Q: The target is Dodecin: MTVKVLELVGESKNSWQEAVQNAVEDANKTIRNITGVEVLNNTANVQNGKIVEYKSNVQIAFKVDGTTES

The starting antibody Fv, numbered sequentially along each chain, is: VH: QVQLQQSGAELVRPGTSVKVSCKASGYTFTNRLMEWIKQRPGQGLEWIGVILPQLGATNYNEKFRVKATLTADKSSSTAYMQLSSLTSDDSAVYFCARSNYDYWGQGTLVTVSA VL: DIVMTQAAPSVPVTPGESVSISCRSSKSVVLYKGHSGLFWFLQRPGQSPQVLIYRATNRASGVPDRFSGSGSGTAFTLRISRVEAEDVGVYYCMQSFDGLDTFGSGTRLEIK

Here is the predicted structure of the unmutated complex.
């Protein structure tokens, strides 16, 4: 049993928490046994003094029994 | 300025294979997944499958598991879909789309002449 | 497999009025924390589809607030208020549950 990590970016109009959740859900489309997420950084696009988009760069941890190559 | 640029239209014979490309720019290719969608003329959308370029991991609609093969080349930021054993039912426009479907390619028309 | 049903193949509307488009799934598409894995798309004639709504109720970037999504579980509605001519096209719902995506058959919006 090996733990591997992958780096994804999640985006949301609503919050960094939702951005992180979106990244985890994206990974879950192809990766089984996701066990954790670490937020590496949170950033946002700003227009006219307002945040208009939230972005989270994350590392997602998962367990593998063998190869994830398809 | 995210852009997904697909390869051009293909006219191919039954029983052959075709490979459609989707070149990504304006974002880090390995940080997002890539979806593939089929649309026959005058018909609705069908999901083919998805690839995680960073690892090459895929998940397919069972209808397309034998028909389609998804790959990605990280060095060129390009996703590929190969369709095998082509029949007239495979004649369609094929789209790539980035995860969460916020950006789509322009579509690639594949025509399989009987 | 989950089947996505859009019962109306087309819906006529008068410019300036409101319209609702319905979508049902054969199974609940509730994700973590009760969110529904449901998208709405518009495909205008000759164009690629564009996302309007994700997670049943959230507008995608650049989508006007006259588009709104509602519903959860198995029944979903897209509402378009103050319909404009550029809203003409085919509207698709799509479920994204457990790693598999499924589109509905589409509902054509027609301005009369």
């Amino acid at each position: 049993m090996t733990v591997k990590v992958l780096e994804l970016v999640g985006e949301s109009k609503n919050s960094w928490q939702e951005a992180v959740q979106n990244a985890v859900e994206d990974a879950n489309k192809t990766i089984r046994n996701i066990t954790g997420v670490e937020v590496l950084n949170n950033t946002a696009n700003v227009q006219n003094g307002k945040i208009v988009e939230y972005k989270s760069n994350v590392q997602i941890a998962f367990k593998v029994d063998g190869t994830t190559e398809s | 300025q995210v852009q997904l640029q697909q390869s051009g239209a293909e006219l191919v014979r039954p029983g052959t294979s075709v490979k459609v490309s989707c070149k990504a720019s304006g974002y880090t290719f390995t940080n997002r997944l890539m979806e593939w969608i089929k649309q026959r003329p005058g018909q609705g959308l069908e999901w083919i499958g998805v690839i995680l370029p960073q690892l090459g991991a895929t998940n397919y609609n069972e209808k397309f598991r034998v028909k389609a093969t998804l790959t990605a080349d990280k060095s060129s930021s390009t996703a590929y879909m190969q369709l095998s054993s082509l029949t007239s039912d495979d004649s369609a426009v094929y789209f790539c789309a980035r995860s969460n479907y916020d950006y789509w390619g322009q579509g690639t028309l594949v025509t399989v002449s009987a | 497999d989950i089947v996505m049903t859009q019962a109306a193949p087309s819906v006529p509307v008068t410019p300036g009025e409101s319209v609702s488009i319905s979508c049902r799934s054969s199974k609940s598409v509730v994700l973590y924390k009760g969110h529904s894995g449901l998208f709405w798309f518009l495909q205008r004639p000759g164009q690629s589809p564009q996302v309007l709504i994700y997670r049943a109720t959230n507008r995608a970037s650049g989508v006007p607030d006259r588009f709104s999504g509602s519903g959860s579980g198995t029944a979903f509605t897209l509402r378009i208020s103050r319909v404009e001519a550029e809203d003409v096209g085919v509207y698709y719902c799509m479920q994204s549950f457990d790693g598999l995506d499924t589109f509905g058959s589409g509902t054509r919006l027609e301005i009369k």

A: All structures and effects here come from computer prediction, not from measurement.

Q: The first candidate combines VH p.Ala57Glu, VH p.Asn100Leu and VL p.Arg59Tyr. What do they do?

A: VH Ala57 grazes the target's Thr30 and Ile31, VH Asn100 its Asn22 and Asp26, and VL Arg59 its Lys13. The candidate ranks better and becomes the template for further swaps. Glu57 rests against Ile31 and Leu100 against Asn22, while Tyr59 stays marginal. VH Arg32 gains a salt bridge to target Asp26, and VL Tyr54 a hydrogen bond to target Asn14. Closer packing may contribute, but no single swap can take the credit.

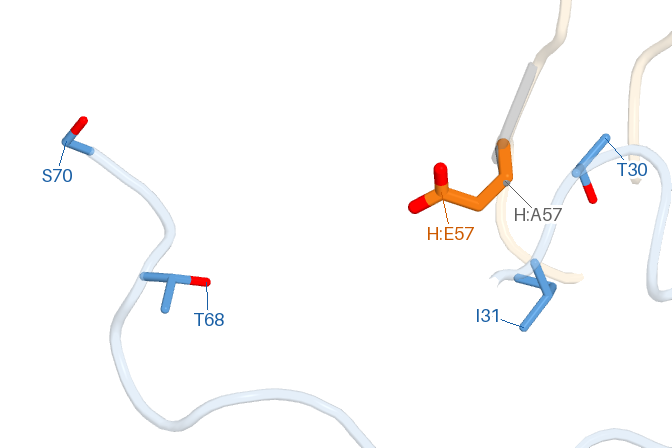
VH p.Ala57Glu near target Thr30 and Ile31, with the old side chain gray, the new one orange and target residues blue. Dashes in these pictures mark polar contacts in a single prediction; a bond that most other predictions lack is treated as absent in the text.

Q: What about VH p.Leu33Ser, in CDR-H1?

A: Leu33 lies against the target's Leu8 and Asp26. Serine is expected to help, and is carried forward. It hydrogen-bonds to Asp26 through both backbone and side chain. A small hydroxyl probably suits that carboxylate better than a greasy branch does.

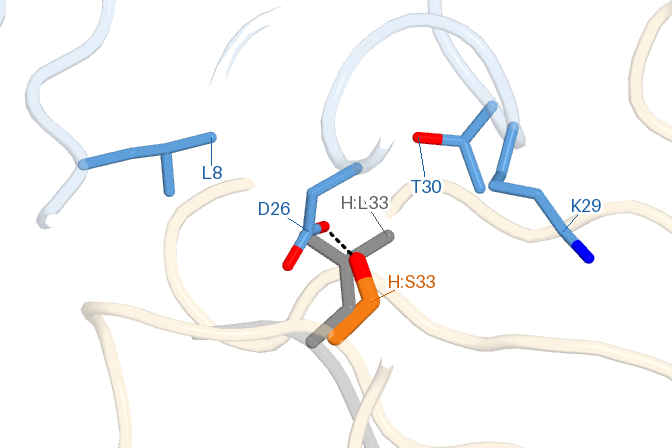
VH p.Leu33Ser with target Leu8, Asp26, Lys29 and Thr30.

Q: How does VH p.Leu52Tyr fare?

A: This CDR-H2 leucine nestles among target Leu6, Thr30 and Ile31. The candidate ranks far worse. Tyrosine keeps Leu6 and Thr30 but loses Ile31. VH Glu57 also loses Ile31, VH Gln54 its bond to the target's Glu7 backbone, and VH Arg32 its bridge to Asp26. The ring seems to fit poorly, disturbing its neighbors.

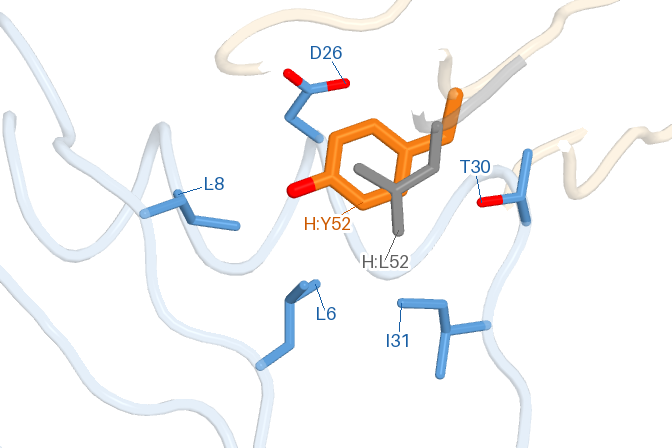
VH p.Leu52Tyr with target Leu6, Leu8, Thr30 and Ile31.

Q: And VL p.Arg55Tyr, in CDR-L2?

A: Arg55 forms salt bridges with Glu18 and Glu25 on the target's helix and hydrogen-bonds to Asn22 between them. Tyrosine makes a much poorer predicted binder. The complex cannot be placed reliably, so its contacts are unknown. Presumably a neutral ring cannot replace a positive charge between these acids.

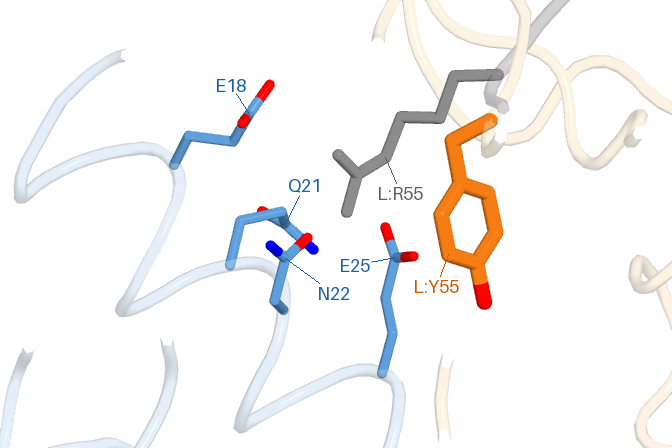
VL p.Arg55Tyr overlaid on the template's pose, with target Glu18, Asn22 and Glu25.

Q: What happens with VH p.Arg98Glu?

A: In the template, Arg98 pairs with the target's Glu11. Reversing its charge is expected to hurt badly. Glu98 finds no lasting partner, and VH Arg32 loses target Asp26, although VL Ser61 settles against target Lys13. Attraction to Glu11 has probably turned into repulsion.

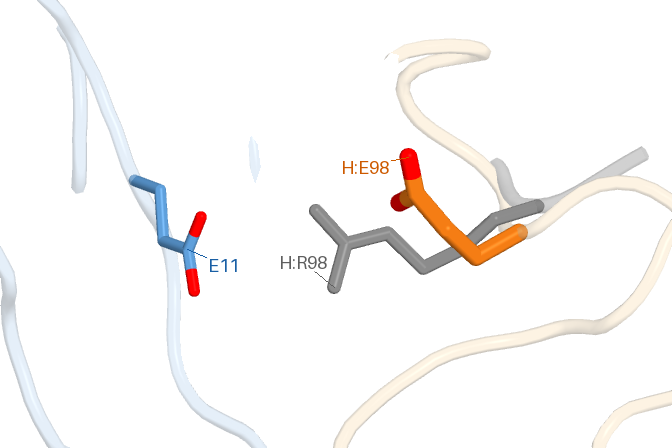
VH p.Arg98Glu with target Glu11.

Q: Suppose VH p.Leu52Tyr comes with VH p.Leu55Ile and VL p.Asp101Tyr?

A: VH Leu52 touches target Leu6, Thr30 and Ile31, VH Leu55 touches Leu6 and Phe62, and VL Asp101 pairs with Lys29. This combination ranks far worse, and yields no trustworthy arrangement to inspect. Tyr52 is already costly alone, so it may explain the result, leaving the other swaps unjudged.

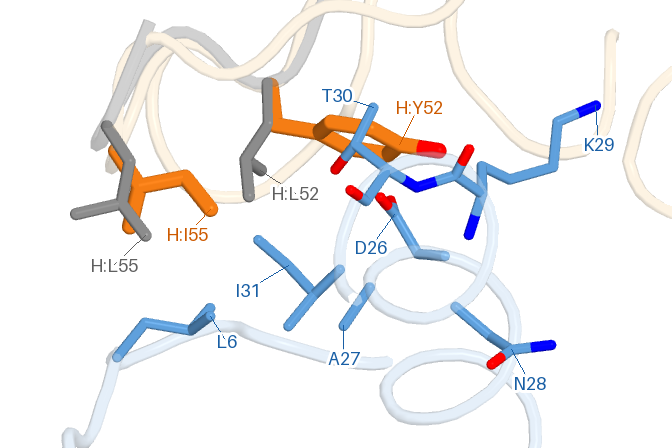
VH p.Leu52Tyr and p.Leu55Ile overlaid on the template's pose, with target Leu6, Thr30 and Ile31.

Q: How about VH p.Gln54Arg with VL p.Ser61Glu?

A: VH Gln54 leans on target Leu6 and hydrogen-bonds to the Glu7 backbone, while VL Ser61 just brushes Lys13. The candidate ranks about level, so the template stays. Arg54 preserves glutamine's contacts, plausibly because it too is long and donates hydrogen bonds. Glu61 gains a salt bridge to Lys13, but VH Arg32 loses its own to Asp26, and these may offset each other.

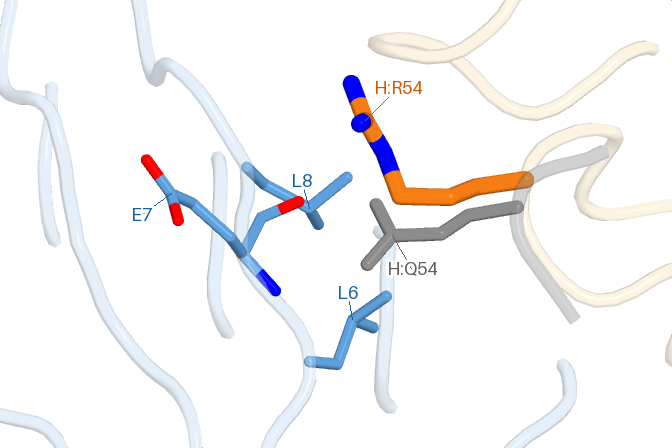
VH p.Gln54Arg with target Leu6, Glu7 and Leu8.

Q: What do VH p.Gln54Asn and VH p.Leu55Glu do together?

A: Gln54 reaches target Leu6 and the Glu7 backbone, and Leu55 covers Leu6 and Phe62. The pair is expected to hurt. Asn54 only skims Glu7, and Glu55 keeps Leu6 but loses Phe62. Elsewhere, VL Ser61 moves against target Lys13. Asparagine may be too short, glutamate too polar for this hydrophobic patch, or both.

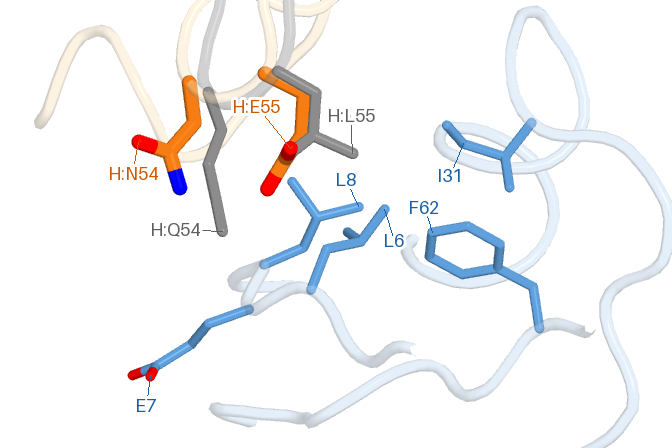
VH p.Gln54Asn and p.Leu55Glu with target Leu6, Glu7 and Phe62.

Q: And VH p.Leu100Thr with VL p.Asp101Ala?

A: VH Leu100 sits against target Asn22, and VL Asp101 bridges to Lys29. The result is a poorer predicted binder. Thr100 leaves Asn22 and hardly reaches Lys29, while Ala101 has no stable contact. VH Arg32 also loses target Asp26, and VH Asn59 loses Thr30. Reduced packing could be responsible, but neither swap is isolated.

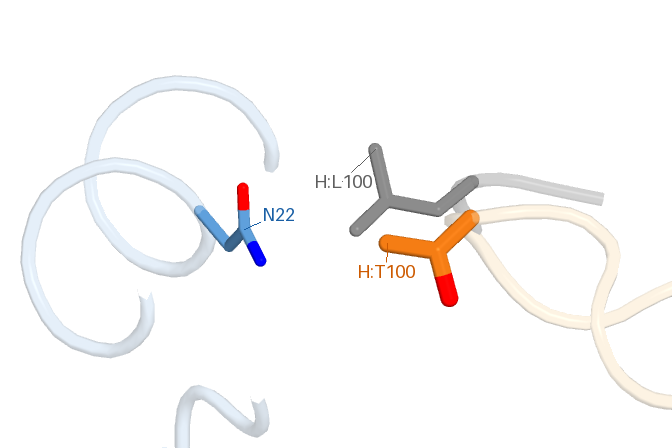
VH p.Leu100Thr with target Asn22.

Q: What comes of VL p.Lys33Glu with VL p.Asp101Ser?

A: Lys33 has no consistent contact with the target, and Asp101 has its salt bridge to target Lys29. This candidate ranks better and becomes the template. Neither new residue holds on to the target, and the VH Arg32 bridge to Asp26 and VH Asn59 packing with Thr30 both disappear. The contacts do not explain the gain. It does suggest that the Asp101 bridge is dispensable, and that its loss alone may not account for the previous result.

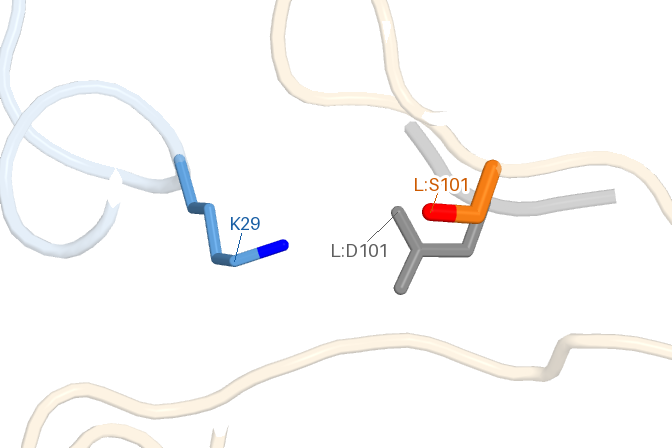
VL p.Asp101Ser with target Lys29.

Q: How do VH p.Leu52Ala and VL p.Gly99Ala compare with that template?

A: VH Leu52 spans target Leu6, Thr30 and Ile31, while VL Gly99 lightly touches Asn28 and Lys29. Together the swaps are expected to hurt. Ala52 retains only Thr30, and VH Glu57 loses Ile31. There are gains too: Ala99 presses against Lys29 and bonds to it through its backbone, VL Ser101 also bonds to Lys29, and VH Val50 and Ser99 lie against target Thr30 and Asp26, respectively. The lost hydrophobic contact may outweigh these, though the swaps cannot be separated.

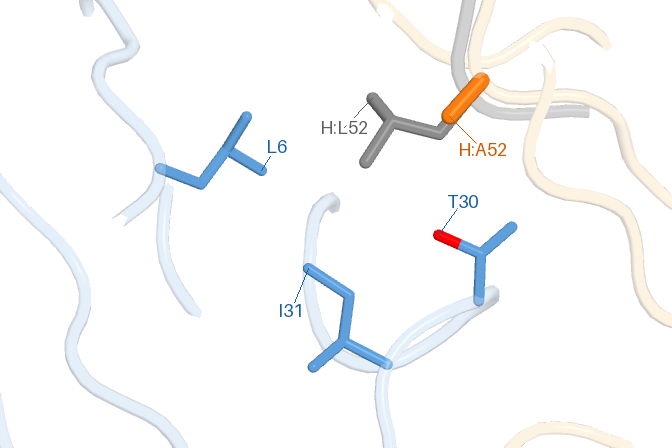
VH p.Leu52Ala with target Leu6, Thr30 and Ile31.

Q: What about VH p.Ser33Ala, VL p.Val29Leu and VL p.Tyr32Phe?

A: VH Ser33 hydrogen-bonds to target Asp26, VL Val29 has no regular partner, and VL Tyr32 rests on Gln21. The candidate ranks worse. Ala33 keeps only the backbone bond to Asp26, Leu29 remains unengaged, and Phe32 still meets Gln21. VL Ser96 loses its bond to target Lys29, and VH Asn59 takes over Thr30 from VH Leu52. The missing serine hydroxyl is a plausible cause, but is not isolated here.

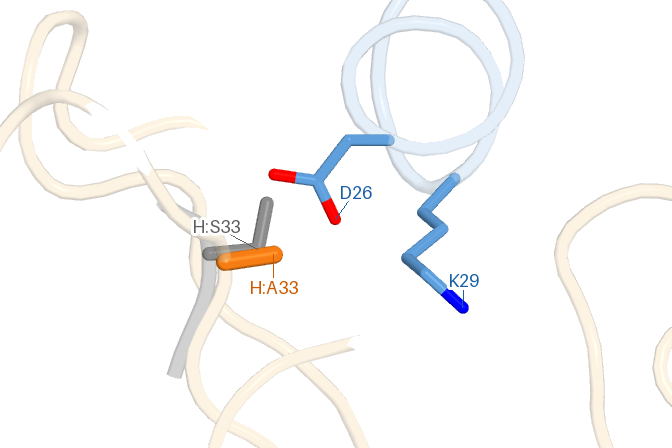
VH p.Ser33Ala with target Asp26 and Lys29.

Q: What is the effect of VH p.Asn31Tyr?

A: Asn31 lies against Val9 on a target strand and hydrogen-bonds to its backbone. Tyrosine is expected to make little difference, and is not adopted. It has a backbone bond with Val9, spreads across Glu7, Leu8 and Val9, and hydrogen-bonds to Glu7. VH Arg32 and Arg98 gain bridges to target Asp26 and Glu11, respectively. However, VH Asp102 approaches the similarly charged Glu11 and VH Leu52 loses Thr30, perhaps cancelling the gains.

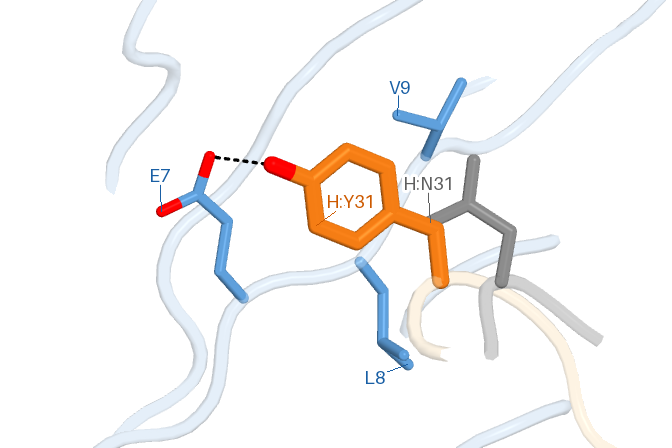
VH p.Asn31Tyr with target Glu7, Leu8 and Val9.

Q: And VH p.Leu100Phe, in CDR-H3?

A: Leu100 contacts the target's Asn22. Phenylalanine gives a comparable predicted binder, so leucine stays. The ring meets the same residue, suggesting that there is room for it but nothing more to gain.

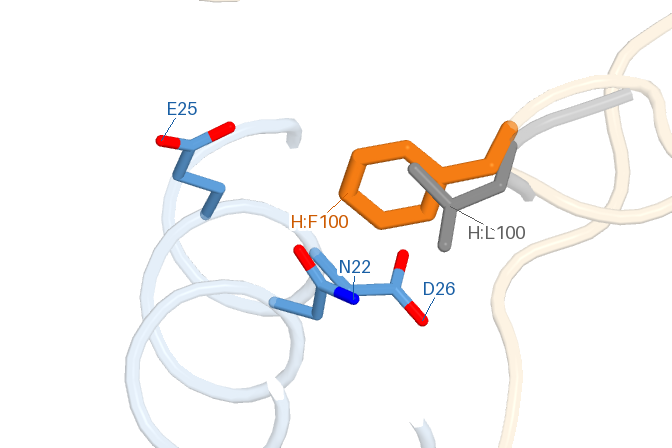
VH p.Leu100Phe with target Asn22, Glu25 and Asp26.

Q: How does VH p.Ser33Asp turn out?

A: Ser33 engages target Asp26 through backbone and side chain. Aspartate ranks far worse. The antibody shifts position, Asp33 pairs with the target's own Arg32 instead, and VL Ser96 loses its bond to target Lys29. Repulsion from Asp26 probably disfavors the original arrangement, and the new salt bridge does not compensate.

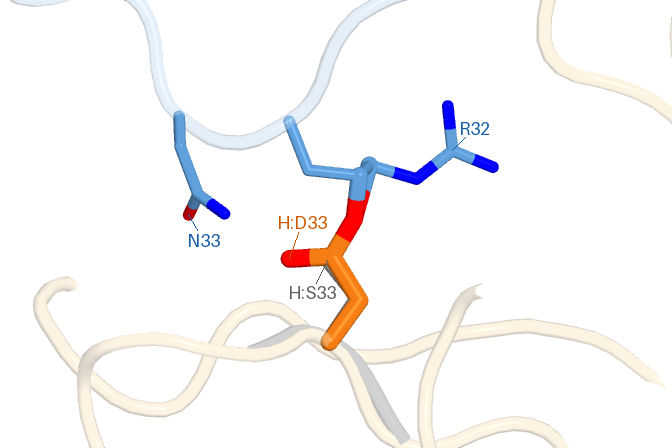
VH p.Ser33Asp with the template overlaid on the candidate's pose, showing target Arg32 and Asn33.

Q: Which design comes out best overall?

A: The template carrying VH p.Leu33Ser, p.Ala57Glu and p.Asn100Leu with VL p.Lys33Glu, p.Arg59Tyr and p.Asp101Ser. It is a far better predicted binder than the start, with a confidently modelled interface.

Its sequence is: VH: QVQLQQSGAELVRPGTSVKVSCKASGYTFTNRSMEWIKQRPGQGLEWIGVILPQLGETNYNEKFRVKATLTADKSSSTAYMQLSSLTSDDSAVYFCARSLYDYWGQGTLVTVSA VL: DIVMTQAAPSVPVTPGESVSISCRSSKSVVLYEGHSGLFWFLQRPGQSPQVLIYRATNYASGVPDRFSGSGSGTAFTLRISRVEAEDVGVYYCMQSFDGLSTFGSGTRLEIK

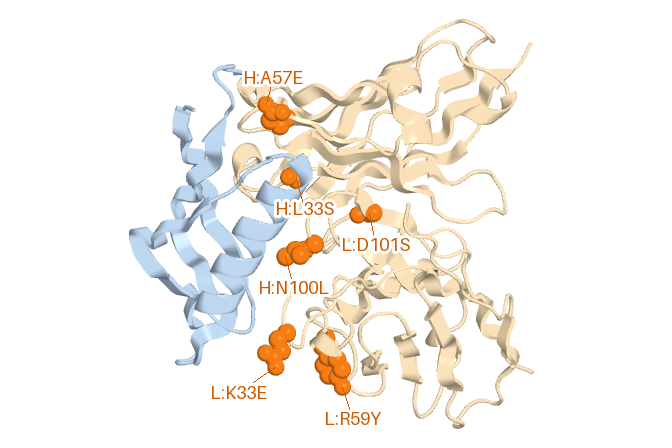
The whole final complex, with the target pale blue, the binder pale orange and side chains that differ from the start as orange spheres.

Q: What does this target want from a binder?

A: The predictions favor matching its acidic residues: arginine at VL 55 for Glu18 and Glu25, arginines at VH 32 and 98 near Glu11, and a small hydrogen-bond donor, serine, at VH 33 for Asp26. Target Lys29 is served by VH Glu35 and VL Ser96, without needing an acid at VL 101.

The patch around target Leu6, Ile31 and Phe62 appears to prefer medium-sized hydrophobic side chains, the leucines at VH 52 and 55, with a long donor at VH 54 reaching the Glu7 backbone. Leucine or phenylalanine at VH 100 covers target Asn22, and VH 31 accepts asparagine or tyrosine beside Val9.

The predictions argue most clearly against acids at VH 33 or 98, and against tyrosine at VH 52 or VL 55. Shrinking VH 52, 54 or 100 also looks unfavorable, though those swaps only appear alongside others.